The starting design is a nanobody of 121 residues, modelled with all three CDR loops against a bacterial endonuclease. None of the binders here has been made or assayed, so every structure and every effect on binding is a prediction.

Target sequence: MYFVYILRSRKDNNVYIGITSDIERRLKQHNSGKNLSTKYRTPFDLIYSEKTENRVDARNREKYFKSGVGREWIRDNMRP

Starting nanobody, numbered sequentially rather than by an antibody scheme: QVQLVESGGGLVQAGGSLRLSCAASGYTVDYGDVGWFRQAPGKEREGVAAMDSTNGITLYADSVKGRFTISRDKGKNTVYLQMDSLKPEDTATYYCAAEIDYPPSDDPYQWGQGTQVTVSS

Predicted structure:
């Protein structure tokens, strides 16, 4: 079981989109500075998550949210 | 099981260049964020470069800014580290790291086995 998740940085107000099998664990990893790509953008809040049946489906949803259409959906539905 | 394999390390003179590659063995795996770390003898592993998969933003350690470039070939699912103007203090084992989360772990990264880079003066 996998999830696609969207975080918002409190520092820069921009999003981070990823996948995980455990949202609580992954959010803690990001907010503890363990992820090199995000450690300077902490803290993050979880603003959206979506359960998928498998990792491949989660990756497909991640690609959607990272696309132009997906980013517009985030702006329209996840405004600060 | 997917494993990350680094290549391209070796012995080089100071001022020289190397290009490291990192590829998944086995079947194709889409990566999340990717990065390069290094570890010199007697020191802790340090982050060198990272690429954010959401925005494509790159980050570099201050010690390598302007000399190292991380890149990703989406078609080959390969990550690169171009290292220019190498210095003896760049001598280390270099590891690629990817956020795969398979299997689940308290470590955010799947790690490669490492490739040695030695820079002679």
């Amino acid at each position: 079981m996998y999830f696609v998740y969207i975080l918002r940085s409190r520092k820069d107000n921009n999003v981070y989109i990823g996948i995980t099998s455990d949202i609580e664990r992954r959010l803690k990893q990001h907010n503890s500075g363990k992820n090199l790509s995000t450690k300077y953008r902490t803290p993050f809040d979880l603003i959206y998550s979506e359960k998928t049946e498998n990792r491949v489906d989660a990756r497909n949803r991640e690609k959607y949210f990272k696309s132009g259409v997906g980013r517009e959906w985030i702006r329209d539905n996840m405004r600060p | 099981q997917v494993q990350l394999v680094e290549s391209g390390g070796g012995l080089v003179q100071a001022g020289g260049s190397l290009r490291l590659s990192c590829a998944a063995s086995g079947y194709t795996v889409d990566y999340g964020d990717v990065g390069w770390f290094r570890q010199a003898p007697g020191k802790e592993r340090e982050g060198v470069a990272a690429m954010d998969s959401t925005n494509g933003i790159t980050l570099y350690a201050d010690s390598v800014k302007g000399r190292f470039t991380i890149s990703r070939d989406k078609g080959k699912n390969t990550v690169y580290l171009q290292m220019d103007s190498l210095k003896p203090e760049d001598t280390a084992t270099y590891y690629c790291a990817a956020e795969i989360d398979y299997p689940p772990s308290d470590d955010p990264y799947q790690w490669g086995q490492g490739t040695q880079v030695t820079v002679s003066s």

The binder's CDR1 sets Asp33 against the target's Tyr16 and Ser37, while CDR2 lays Thr54 along the target strand at Tyr16 and Ile17. In CDR3, Glu99 and Asp101 form salt bridges with a target helix carrying Arg25 and Arg26. The framework's Phe37 rests on the target's Leu36.

For p.Gly32Asp, the predicted call is better. The binder's glycine only grazes the target's Arg59, whereas aspartate forms salt bridges with both Arg55 and Arg59. Placing a carboxylate between two positive charges likely explains the gain, even though the binder's Asp101 loses its bridge to the target's Arg26. This variant becomes the running best.

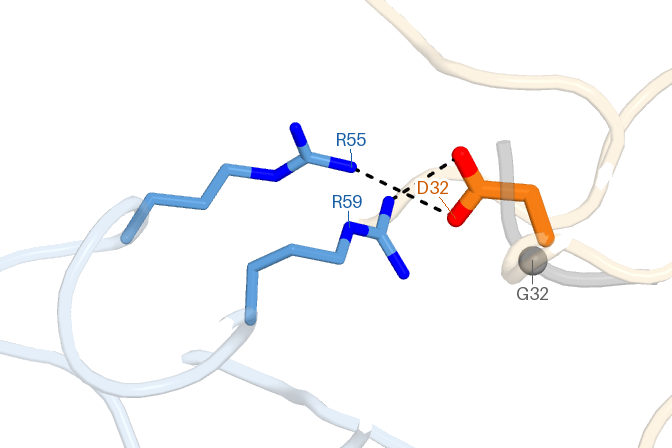
The site of p.Gly32Asp beside target Arg55 and Arg59, with the old side chain gray, the new one orange and target residues blue. The close-ups each come from a single predicted structure, whose polar contacts are dashed; the text goes by what most predictions agree on, which may be fewer bonds.

Introduce p.Glu99Tyr and what you get is a steep decline in predicted binding. The glutamate hydrogen-bonds to the target's Tyr16, Asn35 and Ser37, and with tyrosine the model finds no reliable pose. In this background, the ring may be unable to replace that polar network.

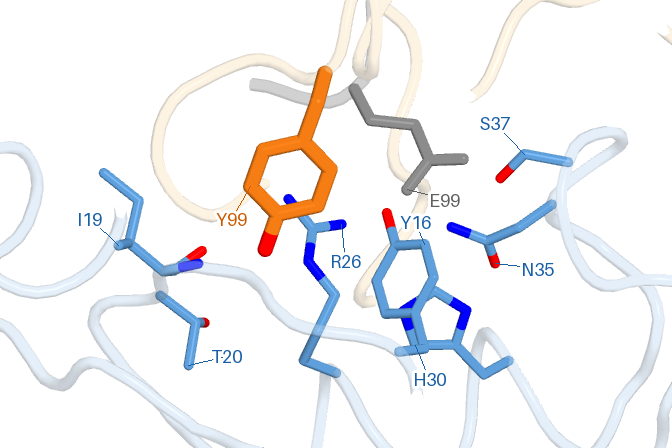
The p.Glu99Tyr variant laid onto the earlier pose, near target Tyr16, Arg26, Asn35 and Ser37.

After p.Asp33Thr, p.Ser53Gly and p.Tyr102Arg, predicted binding is on par with that of the running best. Thr33 gives up the hydrogen bonds to the target's Tyr16 and Ser37, Gly53 loses the one to Lys66, and Arg102 leaves the target's Arg55. New salt bridges from the binder's Asp30 to the target's Arg55 and Arg59 may compensate. The mutations are not kept.

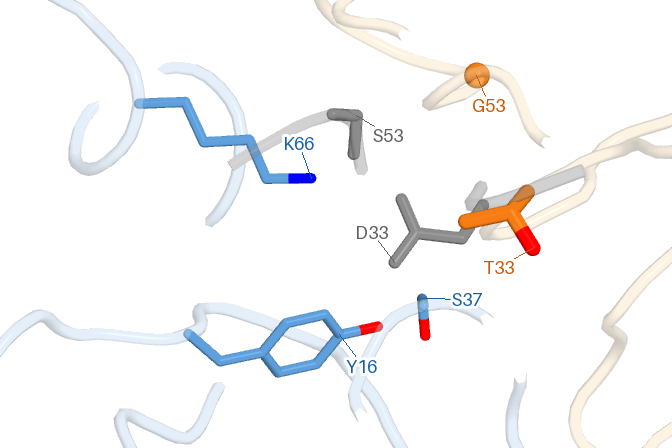
The sites of p.Asp33Thr and p.Ser53Gly, with target Tyr16, Ser37 and Lys66.

With p.Thr54Asp, p.Leu59Ala and p.Glu99Asp, predicted affinity is compromised. Thr54 lies against the target's Val15, Tyr16 and Ile17 and hydrogen-bonds to the Ile17 backbone, while Asp54 only leans on Lys66. Ala59 no longer packs against the target's Ser37, and the shorter Asp99 keeps Asn35 but trades Tyr16 and Ser37 for a salt bridge with Arg26. Losing the strand contact is a plausible cause, though the three effects cannot be separated.

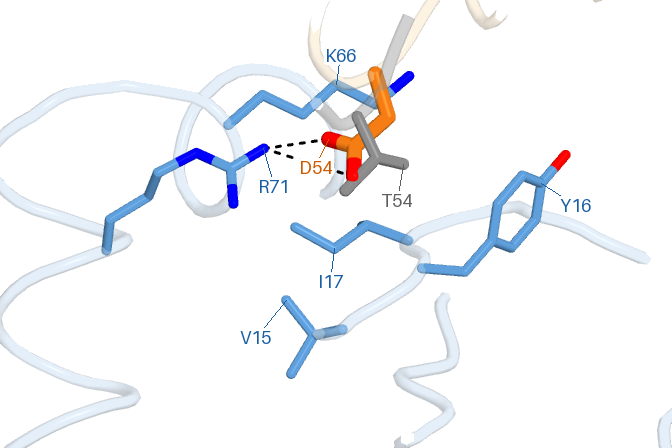
The site of p.Thr54Asp, with target Val15, Tyr16, Ile17, Lys66 and Arg71.

Assuming the binder acquires p.Asp33Leu, p.Thr54His and p.Pro104Thr, the complex is expected to be far less stable. No dependable pose emerges. Pro104 only brushes the target, so suspicion falls on the other two: leucine cannot make Asp33's hydrogen bonds, and histidine may be too bulky for Thr54's place on the target strand.

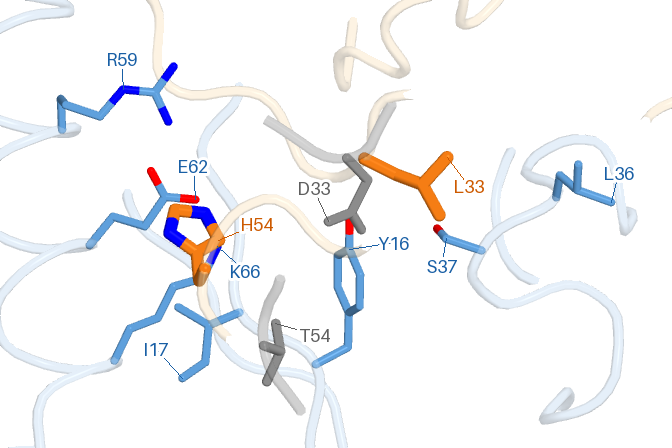
The variant with p.Thr54His and p.Asp33Leu laid onto the earlier pose, near target Tyr16, Ile17 and Ser37.

The variant with p.Tyr31Asp, p.Ile100Thr and p.Pro108Asn has lower predicted affinity than the running best. Asp31 stays on the target's Arg59 but loses the tyrosine's contacts with Lys63 and Lys66. Thr100 adds a backbone hydrogen bond to the target's Arg26, and Asn108 replaces packing against Gln29, Lys34 and Asn35 with hydrogen bonds to the latter two. The new polar contacts apparently do not repay the lost packing.

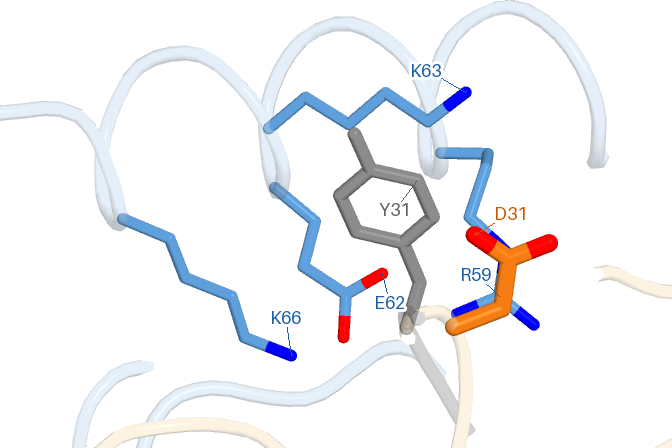
The site of p.Tyr31Asp, with target Arg59, Glu62, Lys63 and Lys66.

For p.Asp52Glu, p.Glu99Tyr and p.Pro108Leu, the predicted call is better. Glu52 preserves the salt bridge to the target's Arg41, and Leu108 packs against Gln29 and Lys34. Tyr99 now settles against the target's Arg26 and hydrogen-bonds to Thr20, while the binder's Tyr27 picks up the target's Arg55 and Arg59. Since this tyrosine fares so poorly when introduced alone, one or both companion mutations presumably make it fit. All three enter the running best.

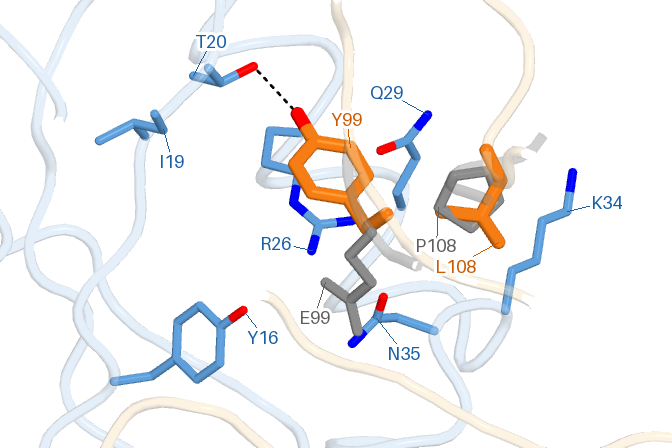
The sites of p.Glu99Tyr and p.Pro108Leu, with target Thr20, Arg26, Gln29 and Lys34.

Introduce p.Tyr99Gly and predicted binding declines. The packing against the target's Arg26 and the hydrogen bond to Thr20 give way to a backbone hydrogen bond to Arg26. In this background the ring seems to fill space that glycine leaves empty.

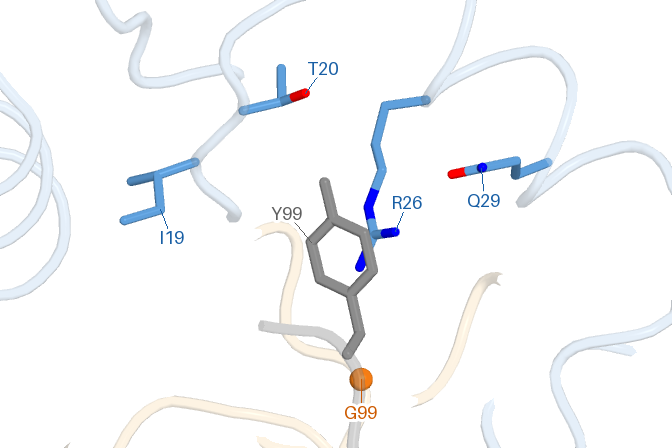
The site of p.Tyr99Gly, with target Ile19, Thr20, Arg26 and Gln29.

After p.Asp33Leu, p.Thr54Gln and p.Tyr102Trp, predicted binding is far worse than that of the running best. The model cannot place the binder with confidence. The original residues hold the target's Tyr16, Ser37, Ile17 and Arg55. Leucine at 33 again accompanies a larger residue at 54, which suggests crowding around the target's Tyr16, although tryptophan may also contribute.

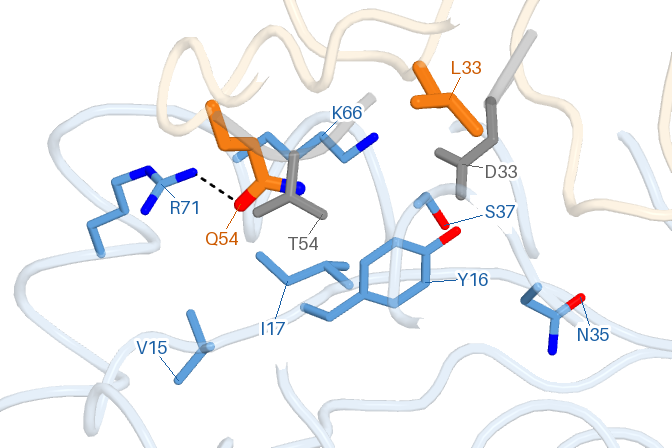
The variant with p.Thr54Gln and p.Asp33Leu laid onto the earlier pose, near target Tyr16, Ile17 and Ser37.

With p.Asn55Arg, p.Ile100Trp and p.Leu108Phe, predicted affinity is severely compromised. Here too there is no trustworthy pose. The binder's Asn55 hydrogen-bonds to the target's Arg71, so arginine would bring like charges together. The two aromatic rings may also crowd the target's Arg55, Gln29 and Lys34, but no single cause is established.

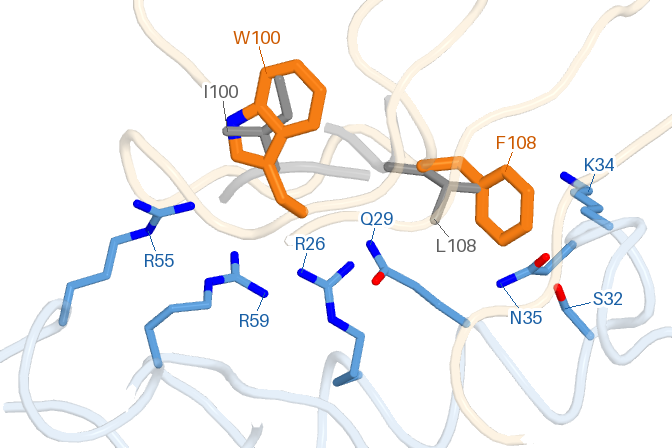
The variant with p.Leu108Phe and p.Ile100Trp laid onto the earlier pose, near target Gln29, Lys34 and Arg55.

Assuming the binder acquires p.Pro104Phe, the complex is expected to be about as stable as before. Proline packs against the target's Tyr2 and Ser21, whereas phenylalanine only skims Arg25. The proline's contacts appear dispensable, but the ring brings no advantage and is not kept.

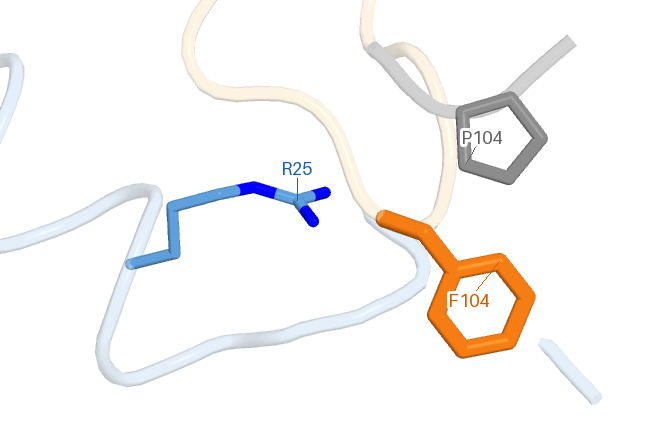
The site of p.Pro104Phe beside target Arg25, with the old binder laid onto the new pose.

The p.Ile100Val variant has a predicted affinity similar to that of the running best. Both residues hydrogen-bond to the target's Arg55 through their backbone, which probably explains why one carbon less matters so little. Isoleucine stays.

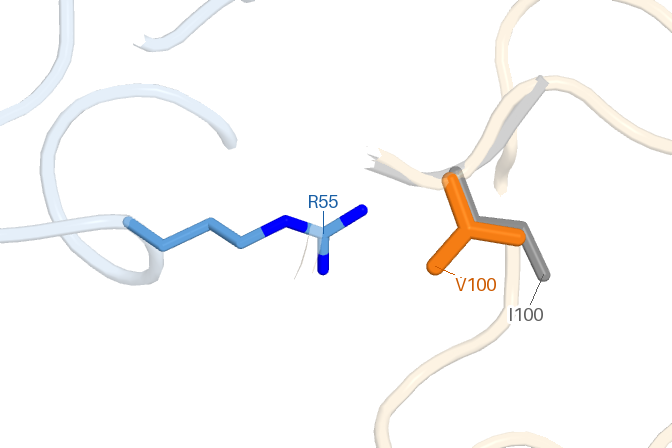
The site of p.Ile100Val beside target Arg55.

For p.Tyr99Gln, the predicted call is worse. Glutamine hydrogen-bonds to the target's Asn35 but lets go of Thr20 and Arg26. As with glycine, the result suggests that a polar contact is no substitute for the ring's packing in this background.

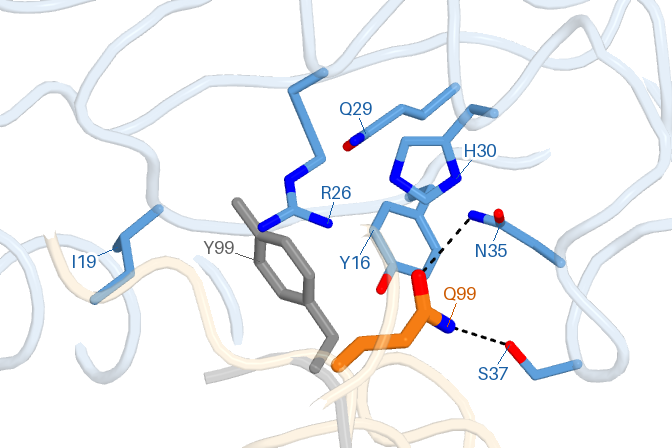
The site of p.Tyr99Gln, with target Tyr16, Arg26, Gln29 and Asn35.

Introduce p.Leu108Asn and the model predicts a decline in binding. Asparagine stays against the target's Gln29 and gains hydrogen bonds to Arg26 and the Lys34 backbone, but no longer packs against Lys34. Nonpolar contact with the carbon stems of these side chains seems worth more than hydrogen bonds that must compete with water.

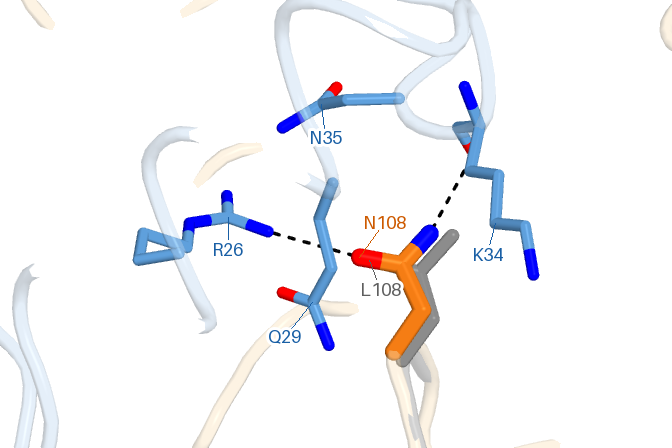
The site of p.Leu108Asn, with target Arg26, Gln29, Lys34 and Asn35.

After p.Pro104Ser, predicted binding is level with that of the running best. Serine drops the packing against the target's Tyr2 and Ser21 and makes no lasting contact of its own. With both a large and a small replacement tolerated, this position probably contributes little. Proline is retained.

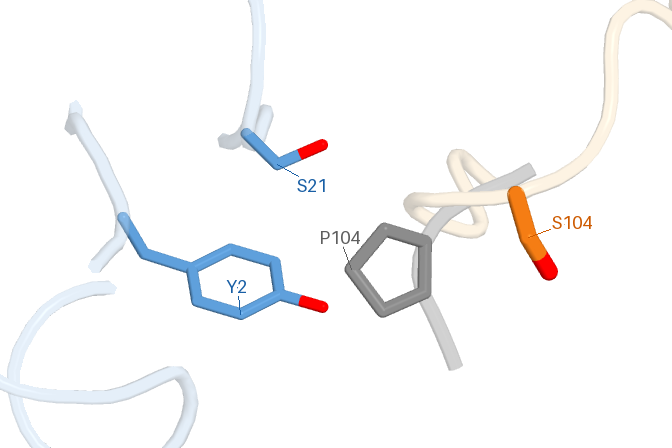
The site of p.Pro104Ser, with target Tyr2 and Ser21.

With p.Asp106Thr, predicted affinity is improved. A salt bridge with the target's Arg25 becomes a packing contact, a trade that does not obviously explain the gain. The binder's Asp101 may already satisfy that arginine's charge. The pose also adjusts, with the binder's Asp33 reaching the target's Asn35 and Tyr99 leaving Thr20. This variant becomes the running best.

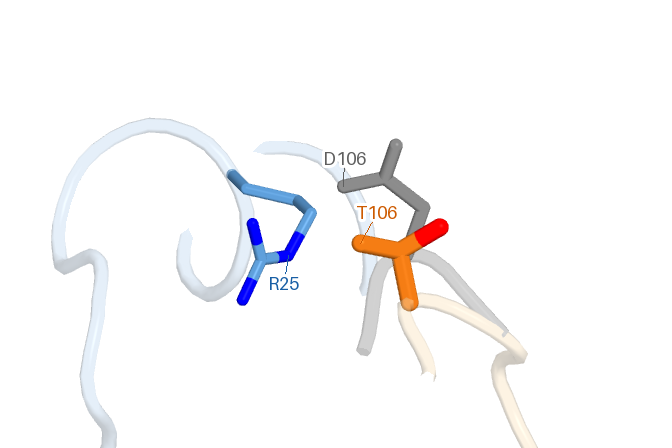
The site of p.Asp106Thr beside target Arg25.

Assuming the binder acquires p.Tyr99Arg, the complex is expected to be much less stable. Tyrosine now nestles among the target's Arg26, Gln29, His30 and Asn35. Arginine makes hydrogen bonds to Tyr16 and His30, but puts its positive charge next to Arg26, and that repulsion likely outweighs them.

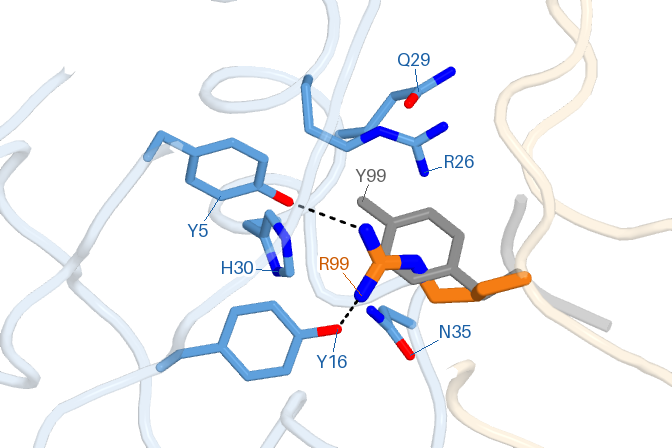
The site of p.Tyr99Arg, with target Tyr16, Arg26, Gln29, His30 and Asn35.

The best design overall carries p.Gly32Asp, p.Asp52Glu, p.Glu99Tyr, p.Asp106Thr and p.Pro108Leu. It is predicted to bind far better than the starting design, with a confidently modelled interface.

Final sequence: QVQLVESGGGLVQAGGSLRLSCAASGYTVDYDDVGWFRQAPGKEREGVAAMESTNGITLYADSVKGRFTISRDKGKNTVYLQMDSLKPEDTATYYCAAYIDYPPSTDLYQWGQGTQVTVSS

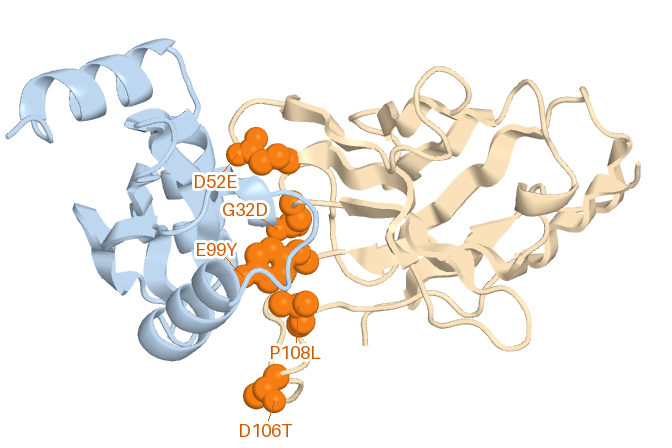
The whole final complex, with the target pale blue, the binder pale orange and the side chains that differ from the start as orange spheres.

Against this arginine-rich surface, the predictions favor a mix of well-placed acids and packing residues. The clearest case for an acid is the binder's Asp32, facing the target's Arg59, while Glu52 and Asp101 pair with Arg41 and Arg25. More negative charge is not always preferred, since threonine beats aspartate at binder position 106. Along the target's Arg26, Gln29 and Lys34, the predictions favor the ring of Tyr99 and the nonpolar side chain of Leu108. Tyr99 is favored only in the company of Glu52 and Leu108, so these three are best carried together.

Around the target's Tyr16 and Ile17, the safer choice is a small polar residue at binder position 33 and threonine at 54, with Tyr31 kept against the target's Arg59 and Lys63, though that evidence comes from combined mutations. Position 104 is permissive, and 100 accepts isoleucine or valine. The predictions argue against positive charge beside the target's Arg26, against glycine or glutamine in place of Tyr99, against asparagine at 108, and against leucine at 33 combined with a larger residue at 54.